The target is RSI-1, a small, cysteine-rich protein from flowering plants.

Target sequence: MVLTYLVIAQSLKGYKKLRPRDCKPKCTYRCSATSHKKPCMFFCQKCCAKCLCVPKGVYGNKQACACYNNWKTKEGKPKCP

The site spans a helical stretch from Lys37 to Lys50, the loop just before it, and a second loop from Trp71 to Lys79. It is rich in lysines, with Phe42 and Phe43 among its nonpolar residues. The binder is a helical miniprotein of 94 residues, and every swap is made in the binder.

Starting design: NLAKLIIKEAYKLKKKMRYYRKLIKKAKGNKAKRKIYKIKLKFVKIQFNHLQYMLAYVLAGEGHQNQEQEDELDEEVAALLAALEAIDAEADAD

In silico complex, binder last:
């Protein structure tokens, strides 16, 4: 049963926190599909600096990073790309 | 506050980028002048990238205490960056 716990724990850790230095390359990929790269990079790096997590893919999948997904403006708009 | 001081400096660098891009266009046909101005533009871009990284870090740390002010600064930075993206696209079109 110890091995089963480790497999479940590893599955739950599929979204491990980044090191601060990992934010730039992760954001570079995240922002690679937009024509608005500079604003995308600013907000992605700002959010990653707080959350140490960037959703995989060039858009969507924010549910993988709760902190990143939940950061909103006063009007309730998503802050993180 | 620190974020507003960095934003003011970023506007100065934006003006320098636009200035050097105009000089590059005016030097059409003069490869030596264009090379010199492109080198100067590259240094200004490097300085701006450092400020942009600092802004992202500083504004991430200023969070929750004044969300309306943070949102206004974020929107100001976003508009500045969008304007720079337009300047870069203009230069890349030659």
């Amino acid at each position: 049963m110890v091995l089963t716990y480790l497999v479940i724990a590893q599955s739950l850790k599929g979204y491990k926190k980044l090191r601060p230095r990992d934010c730039k390359p992760k954001c570079t990929y995240r922002c690679s599909a937009t024509s608005h790269k500079k604003p995308c990079m600013f907000f992605c790096q700002k959010c990653c600096a707080k959350c140490l997590c960037v959703p995989k893919g060039v858009y969507g999948n924010k549910q993988a990073c709760a902190c990143y997904n939940n950061w909103k403006t006063k009007e309730g708009k998503p802050k993180c790309p | 506050n620190l974020a507003k001081l960095i934003i003011k400096e970023a506007y100065k660098l934006k003006k320098k980028m636009r200035y050097y891009r105009k000089l590059i266009k005016k030097a059409k046909g003069n490869k030596a002048k264009r090379k010199i101005y492109k080198i100067k533009l590259k240094f200004v871009k490097i300085q701006f990238n450092h400020l942009q990284y600092m802004l992202a870090y500083v504004l991430a740390g200023e969070g929750h205490q004044n969300q309306e002010q943070e949102d206004e600064l974020d929107e100001e930075v976003a508009a500045l960056l969008a304007a720079l993206e337009a300047i870069d696209a203009e230069a890349d079109a030659d």

Nothing here is measured in a lab: the structures and the effect of each step are all computed predictions.

## Step 1: Asp88Glu

Q: What does Asp88Glu, near the end of helix 3, do to the starting design?

A: Predicted affinity falls sharply. Both acids form a salt bridge with target Lys38, but binder Leu84 loses its contact with that lysine. The longer glutamate may hold Lys38 differently, though so small a change hardly explains so large a drop.

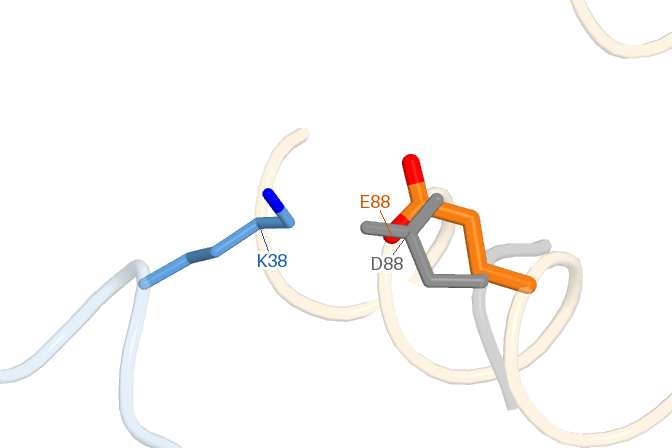
Asp88Glu beside target Lys38, with the old side chain in gray, the new one in orange and target residues in blue. Only one of the repeated predictions is pictured each time, with dashes for its possible hydrogen bonds; the discussion ignores those that don't recur across predictions.

## Step 2: Gln67Met and Ala82Pro

Q: How does the starting design take Gln67Met and Ala82Pro, both in helix 3?

A: It becomes a much poorer predicted binder, with no reliable placement on the target. Binder Gln67 hydrogen-bonds to the backbone of target Lys72 and rests against Lys74, and methionine's side chain cannot make that bond. Binder Ala82 only grazes target Pro39, but proline tends to break helices. Either swap could be responsible.

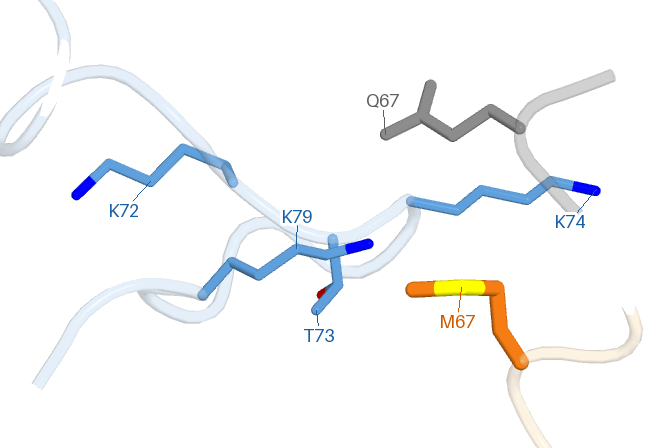
Gln67Met with target Lys72, Thr73, Lys74 and Lys79, the variant laid onto the earlier pose.

## Step 3: Ile46Thr and Leu84Val

Q: What about Ile46Thr in helix 2 with Leu84Val in helix 3?

A: Predicted affinity rises, and this becomes the best design so far. Binder position 46 makes no lasting target contact either way, while Val84 leans on target Lys38 as leucine did.

The gains come along helix 2. Binder Asn49 hydrogen-bonds to target Lys38, binder Gln52 bonds to that lysine's backbone, and binder Leu55 meets target Phe42. Binder Asp74 stops nestling against target Lys46 but keeps their salt bridge. Helix 2 may be settling closer, though neither swap can be credited alone.

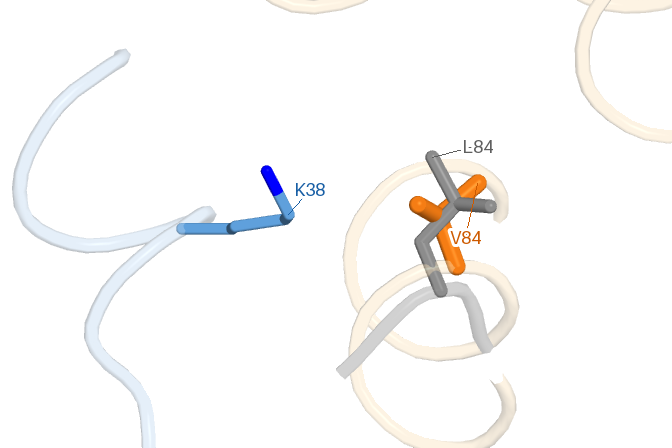
Leu84Val beside target Lys38.

## Step 4: Glu85Pro

Q: What happens with Glu85Pro in helix 3?

A: The result is a far poorer predicted binder. Binder Glu85 lies against target His36 and Lys38 and hydrogen-bonds to the backbone of Lys37 and Lys38. Proline keeps none of this and may also bend the helix. Binder Asp74 gains contacts, but Gln52, Leu55 and Glu70 each lose one. An acid suits this spot, probably because backbone NH groups make good partners for a carboxylate.

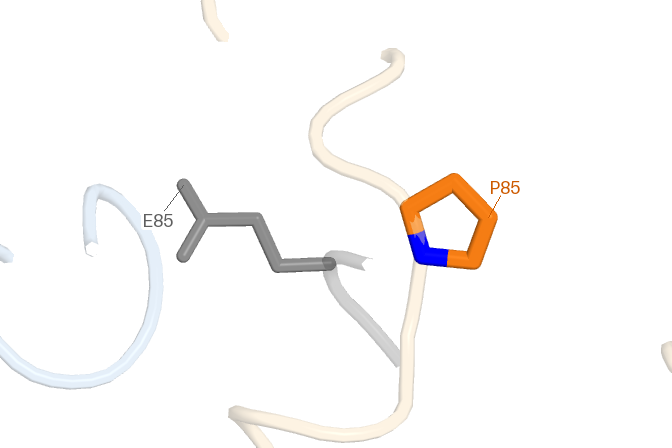
Glu85Pro, the old binder laid onto the new pose, with no target residue close enough to draw.

## Step 5: Leu55Arg and Glu70Lys

Q: How do Leu55Arg in helix 2 and Glu70Lys in helix 3 fare?

A: Predicted affinity drops steeply, and the complex can no longer be modelled with confidence. Binder Leu55 touches target Phe42, and binder Glu70 forms salt bridges with target Lys46 and Lys79. Both swaps bring positive charge to an already positive site, so repulsion is a likely cause.

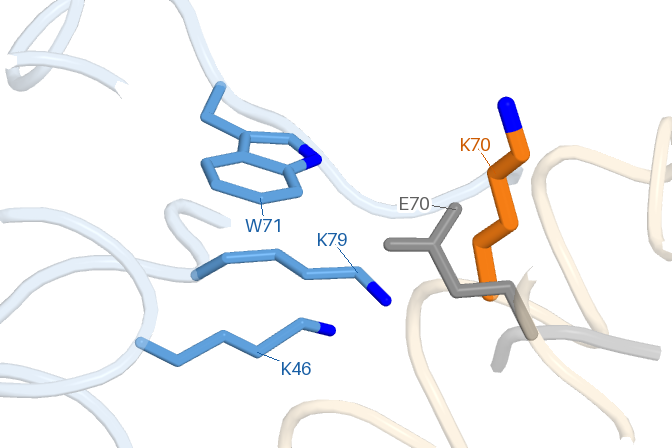
Glu70Lys with target Lys46, Trp71 and Lys79, the variant laid onto the earlier pose.

## Step 6: Tyr11Arg and Asn49Asp

Q: What comes of Tyr11Arg in helix 1 and Asn49Asp in helix 2?

A: Predicted affinity holds about level, and the step 3 design stays. Binder position 11 does not engage the target. Binder Asp49 turns a hydrogen bond with target Lys38 into a salt bridge, while binder Leu55 loses target Phe42. An exposed salt bridge competes with water, so it may offer little over the bond it replaces.

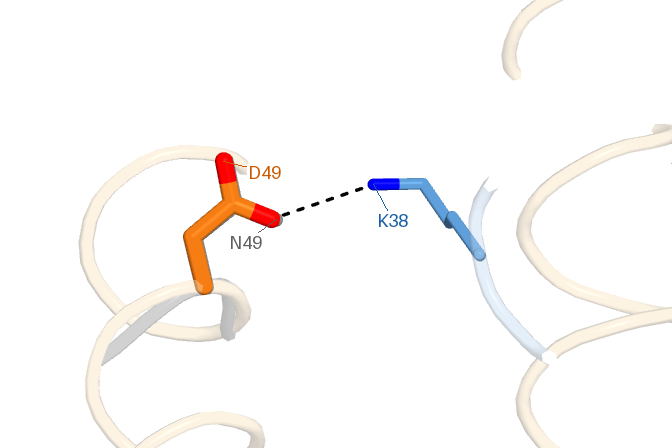
Asn49Asp beside target Lys38.

## Step 7: Leu51Val and Leu81Ala

Q: What if Leu51Val in helix 2 is paired with Leu81Ala in helix 3?

A: The pair makes a better predicted binder and is carried forward. Binder position 51 has no regular target contact before or after. Binder Ala81 keeps leucine's contacts with target Lys38 and Pro39 but no longer reaches Phe42.

Binder Gln52 and Asp74 now meet that ring, and Asp74 again lies along target Lys46. In exchange, binder Leu55 loses Phe42, Glu70 loses its bridge to target Lys79, and Glu85 loses one backbone bond. A smaller residue at 81 may let the helices fit more snugly, but Leu51Val could contribute too.

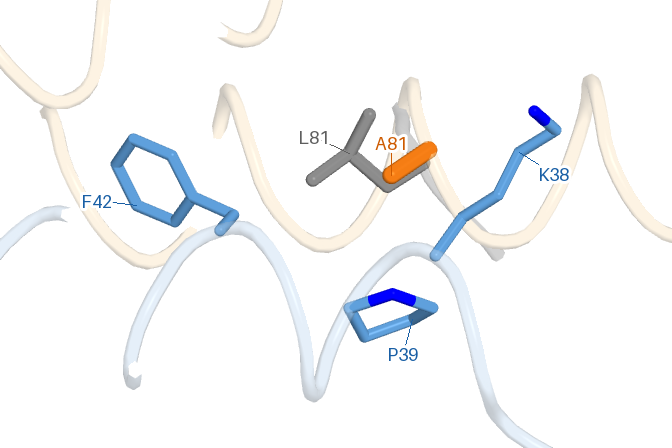
Leu81Ala with target Lys38, Pro39 and Phe42.

## Step 8: Ala56Val and Val84Leu

Q: What follows from Ala56Val in helix 2 together with Val84Leu, which restores the original residue?

A: Predicted affinity falls a long way. Binder Ala56 sits against target Phe42, Gln45 and Lys46, and valine keeps only the first two. Leu84 still touches target Lys38, but binder Asn49, Gln52 and Leu59 each lose a contact. All three are on helix 2, which suggests that added bulk, at either position, pushes that helix away.

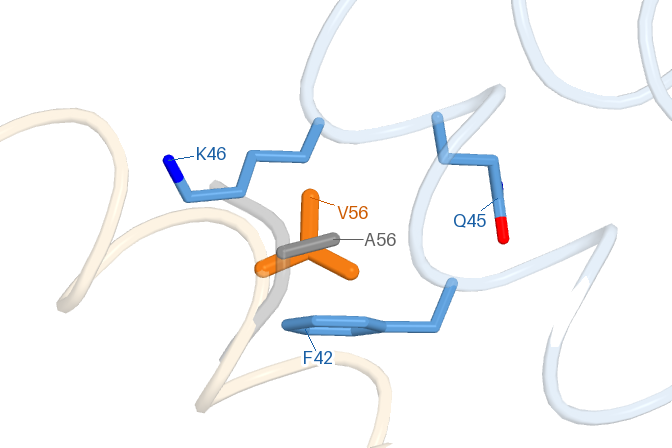
Ala56Val with target Phe42, Gln45 and Lys46.

## Step 9: Leu59Glu

Q: How does Leu59Glu in helix 2 turn out?

A: It gives a much poorer predicted binder, with no dependable docked structure. Binder Leu59 covers target Phe42 and lies against Lys46. An acid might seem a good partner for that lysine, but it also puts a charge beside an aromatic ring. This position appears to need nonpolar surface.

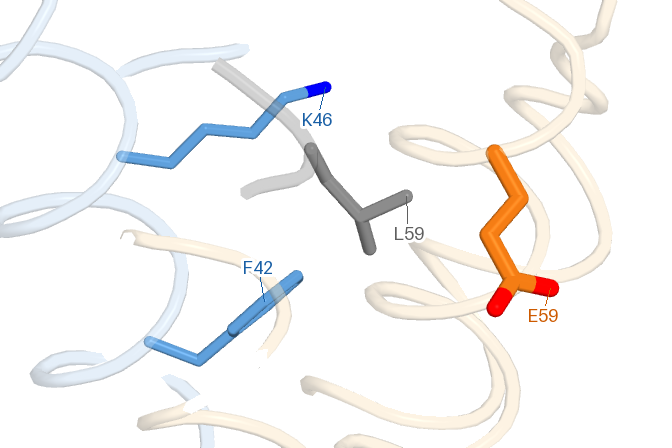
Leu59Glu with target Phe42 and Lys46, the variant laid onto the earlier pose.

## Step 10: Asp74Ile and Ala78Trp

Q: What do Asp74Ile and Ala78Trp, a turn apart on helix 3, do?

A: Predicted affinity plunges, and the binder's position becomes uncertain. Binder Asp74 touches target Phe42, Phe43 and Lys46 and forms salt bridges with Lys46 and Lys79. Isoleucine cannot supply that charge. Binder Ala78 sits against target Phe43, where tryptophan may simply not fit. The two effects cannot be separated.

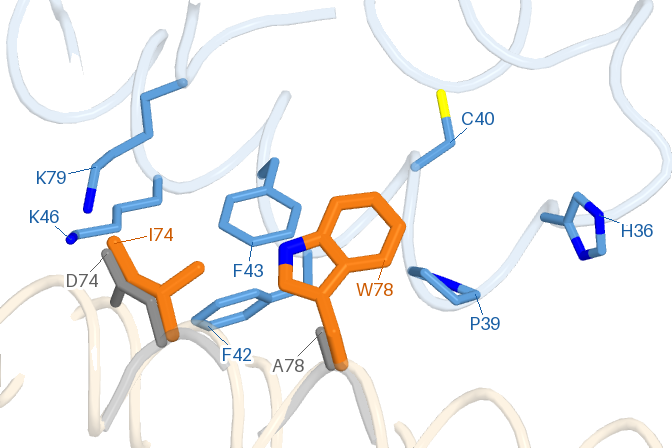
Asp74Ile and Ala78Trp with target His36, Pro39, Cys40, Phe42, Phe43, Lys46 and Lys79, the variant laid onto the earlier pose.

## Step 11: Asp74Ser and Ala81Ser

Q: And two serines on helix 3, Asp74Ser and Ala81Ser?

A: This is a far poorer predicted binder, again without a trustworthy pose. Serine at binder position 74 cannot form the two salt bridges, and at 81 it puts a hydroxyl where alanine meets target Lys38 and Pro39. Both replacements for Asp74 remove its charge, which points to the acid mattering, although neither is tested alone.

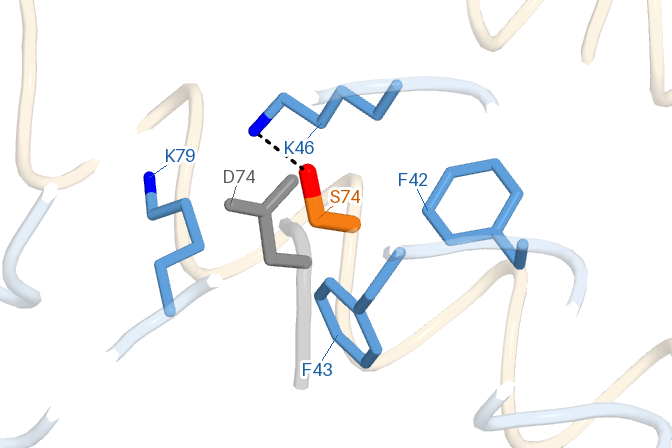
Asp74Ser with target Phe42, Phe43, Lys46 and Lys79.

## Step 12: Glu68Val and Glu85Arg

Q: What is the effect of Glu68Val and Glu85Arg, far apart along helix 3?

A: Predicted affinity falls heavily, and the binder shifts on the target. Binder Glu68 rests on target Lys74, which valine only brushes. Binder Arg85 still touches target Lys38, but gives up His36 and the Lys37 backbone bond, bonding to the Ser35 backbone instead. Arginine donates hydrogen bonds where glutamate accepts them, which may explain the move.

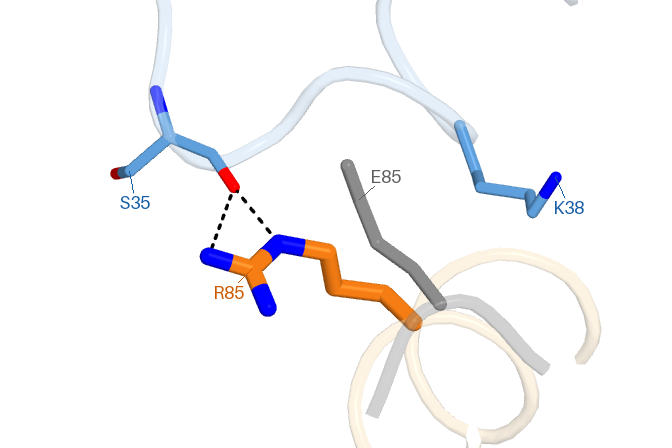
Glu85Arg with target Ser35 and Lys38, the old binder laid onto the new pose.

## Step 13: Glu68Lys

Q: What does Glu68Lys do by itself?

A: Predicted affinity is essentially unchanged, so the step 7 design remains the best design so far. Binder Lys68 hardly meets target Lys74, yet neither the weaker contact nor the reversed charge seems to cost much. That tolerance suggests Glu85Arg is the bigger problem in step 12.

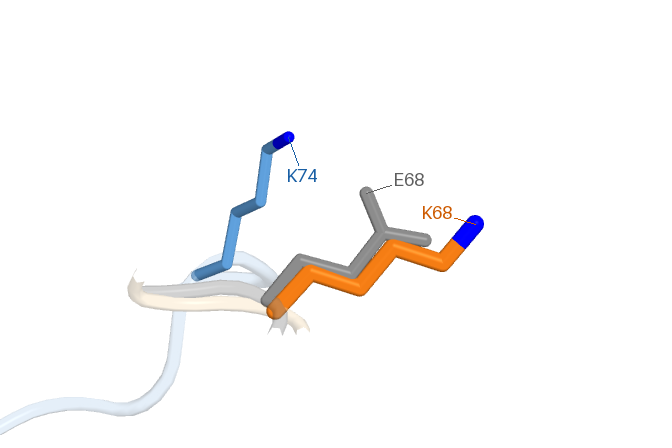
Glu68Lys beside target Lys74.

## Step 14: Lys45Asn

Q: What happens with Lys45Asn in helix 2?

A: Predicted affinity rises, and the swap is kept. Binder Lys45 has no stable target contact, whereas asparagine hydrogen-bonds to target Lys38. Binder Phe48 and Gln52 also close in on that lysine. Trading a positive charge for a neutral acceptor plausibly lets helix 2 wrap around it.

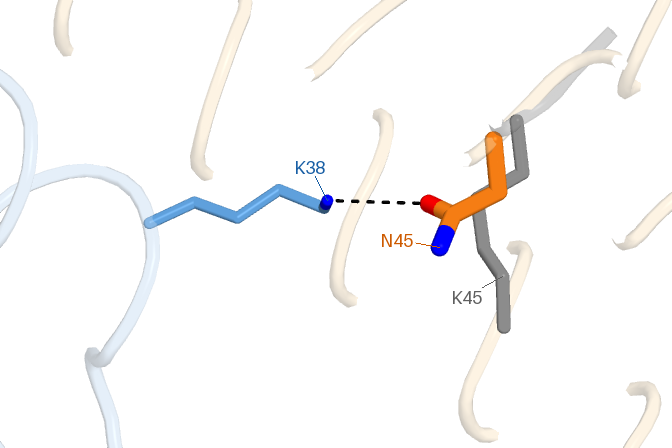
Lys45Asn beside target Lys38.

## Step 15: Ala82Pro

Q: How does Ala82Pro fare on its own?

A: The design becomes a much poorer predicted binder, with no convincing bound arrangement. Binder Ala82 scarcely contacts target Pro39, so the cause is probably structural. Proline lacks the backbone NH a helix needs, and a kink here would disturb binder Ala81, Val84 and Glu85. This swap could account for step 2, leaving the effect of Gln67Met unknown.

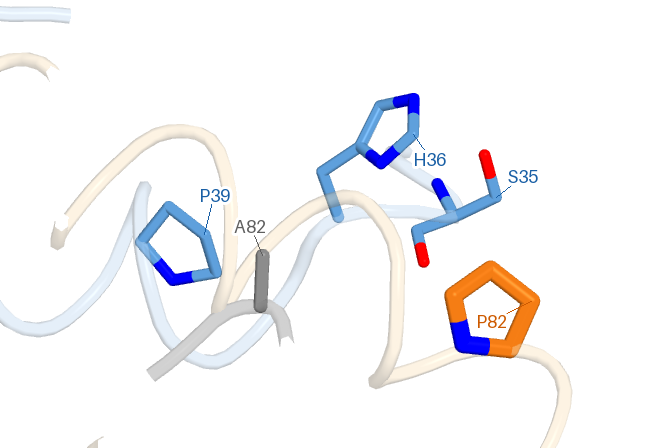
Ala82Pro with target Ser35, His36 and Pro39, the variant laid onto the earlier pose.

## Step 16: Gln52Phe and Tyr53Thr

Q: What about Gln52Phe and Tyr53Thr, neighbors in helix 2?

A: Predicted affinity falls. Binder Phe52 keeps target Phe42 but loses both the contact and the backbone bond with Lys38. Binder Thr53 sits against target Gln45 and hydrogen-bonds to it, where tyrosine only skims it. Binder Asp74 also loses its close fit with target Phe42 and Lys46. The new bond apparently does not repay these losses.

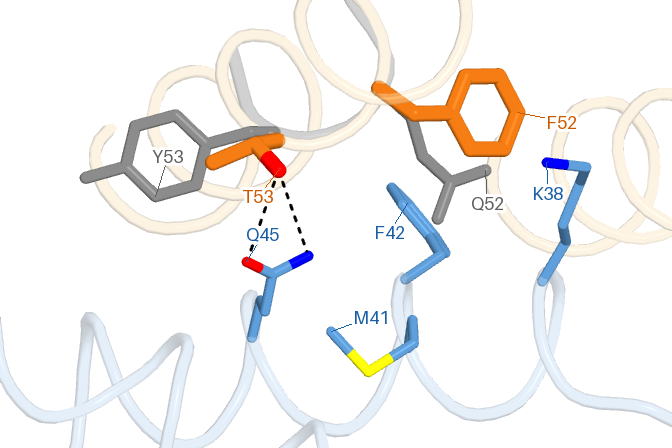
Gln52Phe and Tyr53Thr with target Lys38, Met41, Phe42 and Gln45.

## Step 17: Asn45Lys and Asp71Glu

Q: What results from Asn45Lys in helix 2 with Asp71Glu in helix 3?

A: The pair makes a poorer predicted binder. Restoring binder Lys45 removes the contacts with target Lys38 gained in step 14. Binder Glu71 keeps aspartate's contact with target Thr73 and its bond to the Lys74 backbone, and now leans on Lys74 too. However, it loses the salt bridge to target Lys79 and stays near the like-charged Glu75. The reversal at 45 may be enough to explain the decline.

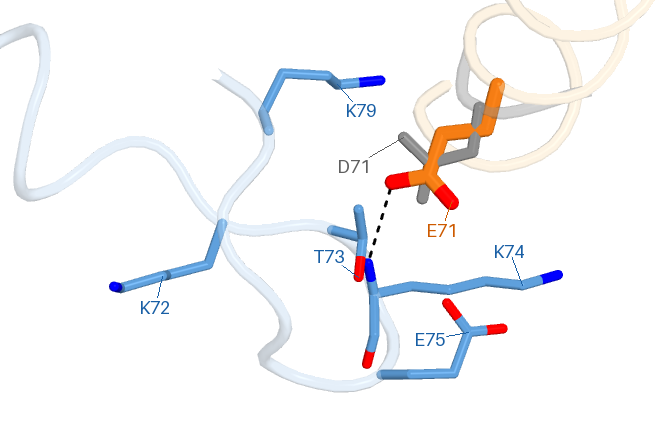
Asp71Glu with target Lys72, Thr73, Lys74, Glu75 and Lys79.

## The final design

The best design overall comes from step 14 and carries Lys45Asn, Ile46Thr, Leu51Val, Leu81Ala and Leu84Val. It is a far better predicted binder than the start, and its interface is modelled with confidence.

Final design: NLAKLIIKEAYKLKKKMRYYRKLIKKAKGNKAKRKIYKIKLKFVNTQFNHVQYMLAYVLAGEGHQNQEQEDELDEEVAALAAAVEAIDAEADAD

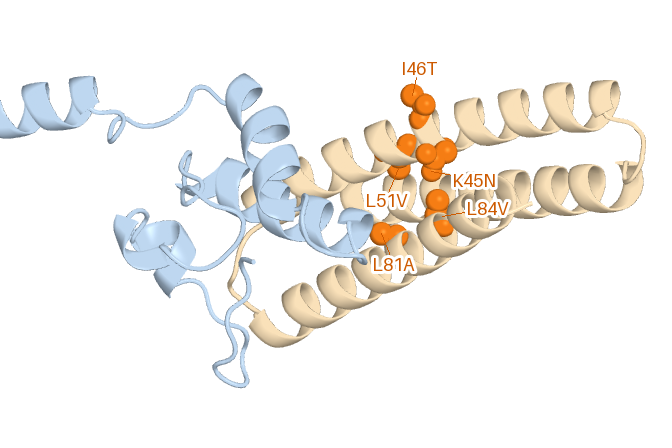
The final complex, with the target in pale blue, the binder in pale orange and side chains that differ from the start as orange spheres.

## What this target wants

The predictions favor surrounding target Lys38 with hydrogen-bond acceptors: binder Asn45 and Asn49 for its side chain, and Gln52 and Glu85 for the backbone there. Binder Phe48, Ala81 and Val84 add nonpolar contact.

Around target Phe42 and Phe43, they favor compact nonpolar residues, namely binder Ala56, Leu59, Val77 and Ala78. Target Lys46 and Lys79 are met by acids at binder positions 70, 71 and 74, with Asp74 bridging both. Binder position 68 is more forgiving.

The predictions argue against proline at binder positions 82 and 85, an acid at 59, and lengthening Asp88 to glutamate. With less certainty, since these swaps come in pairs, they also argue against bulk at 56 or 78, positive charge at 55, 70 or 85, and removing the acid at 74.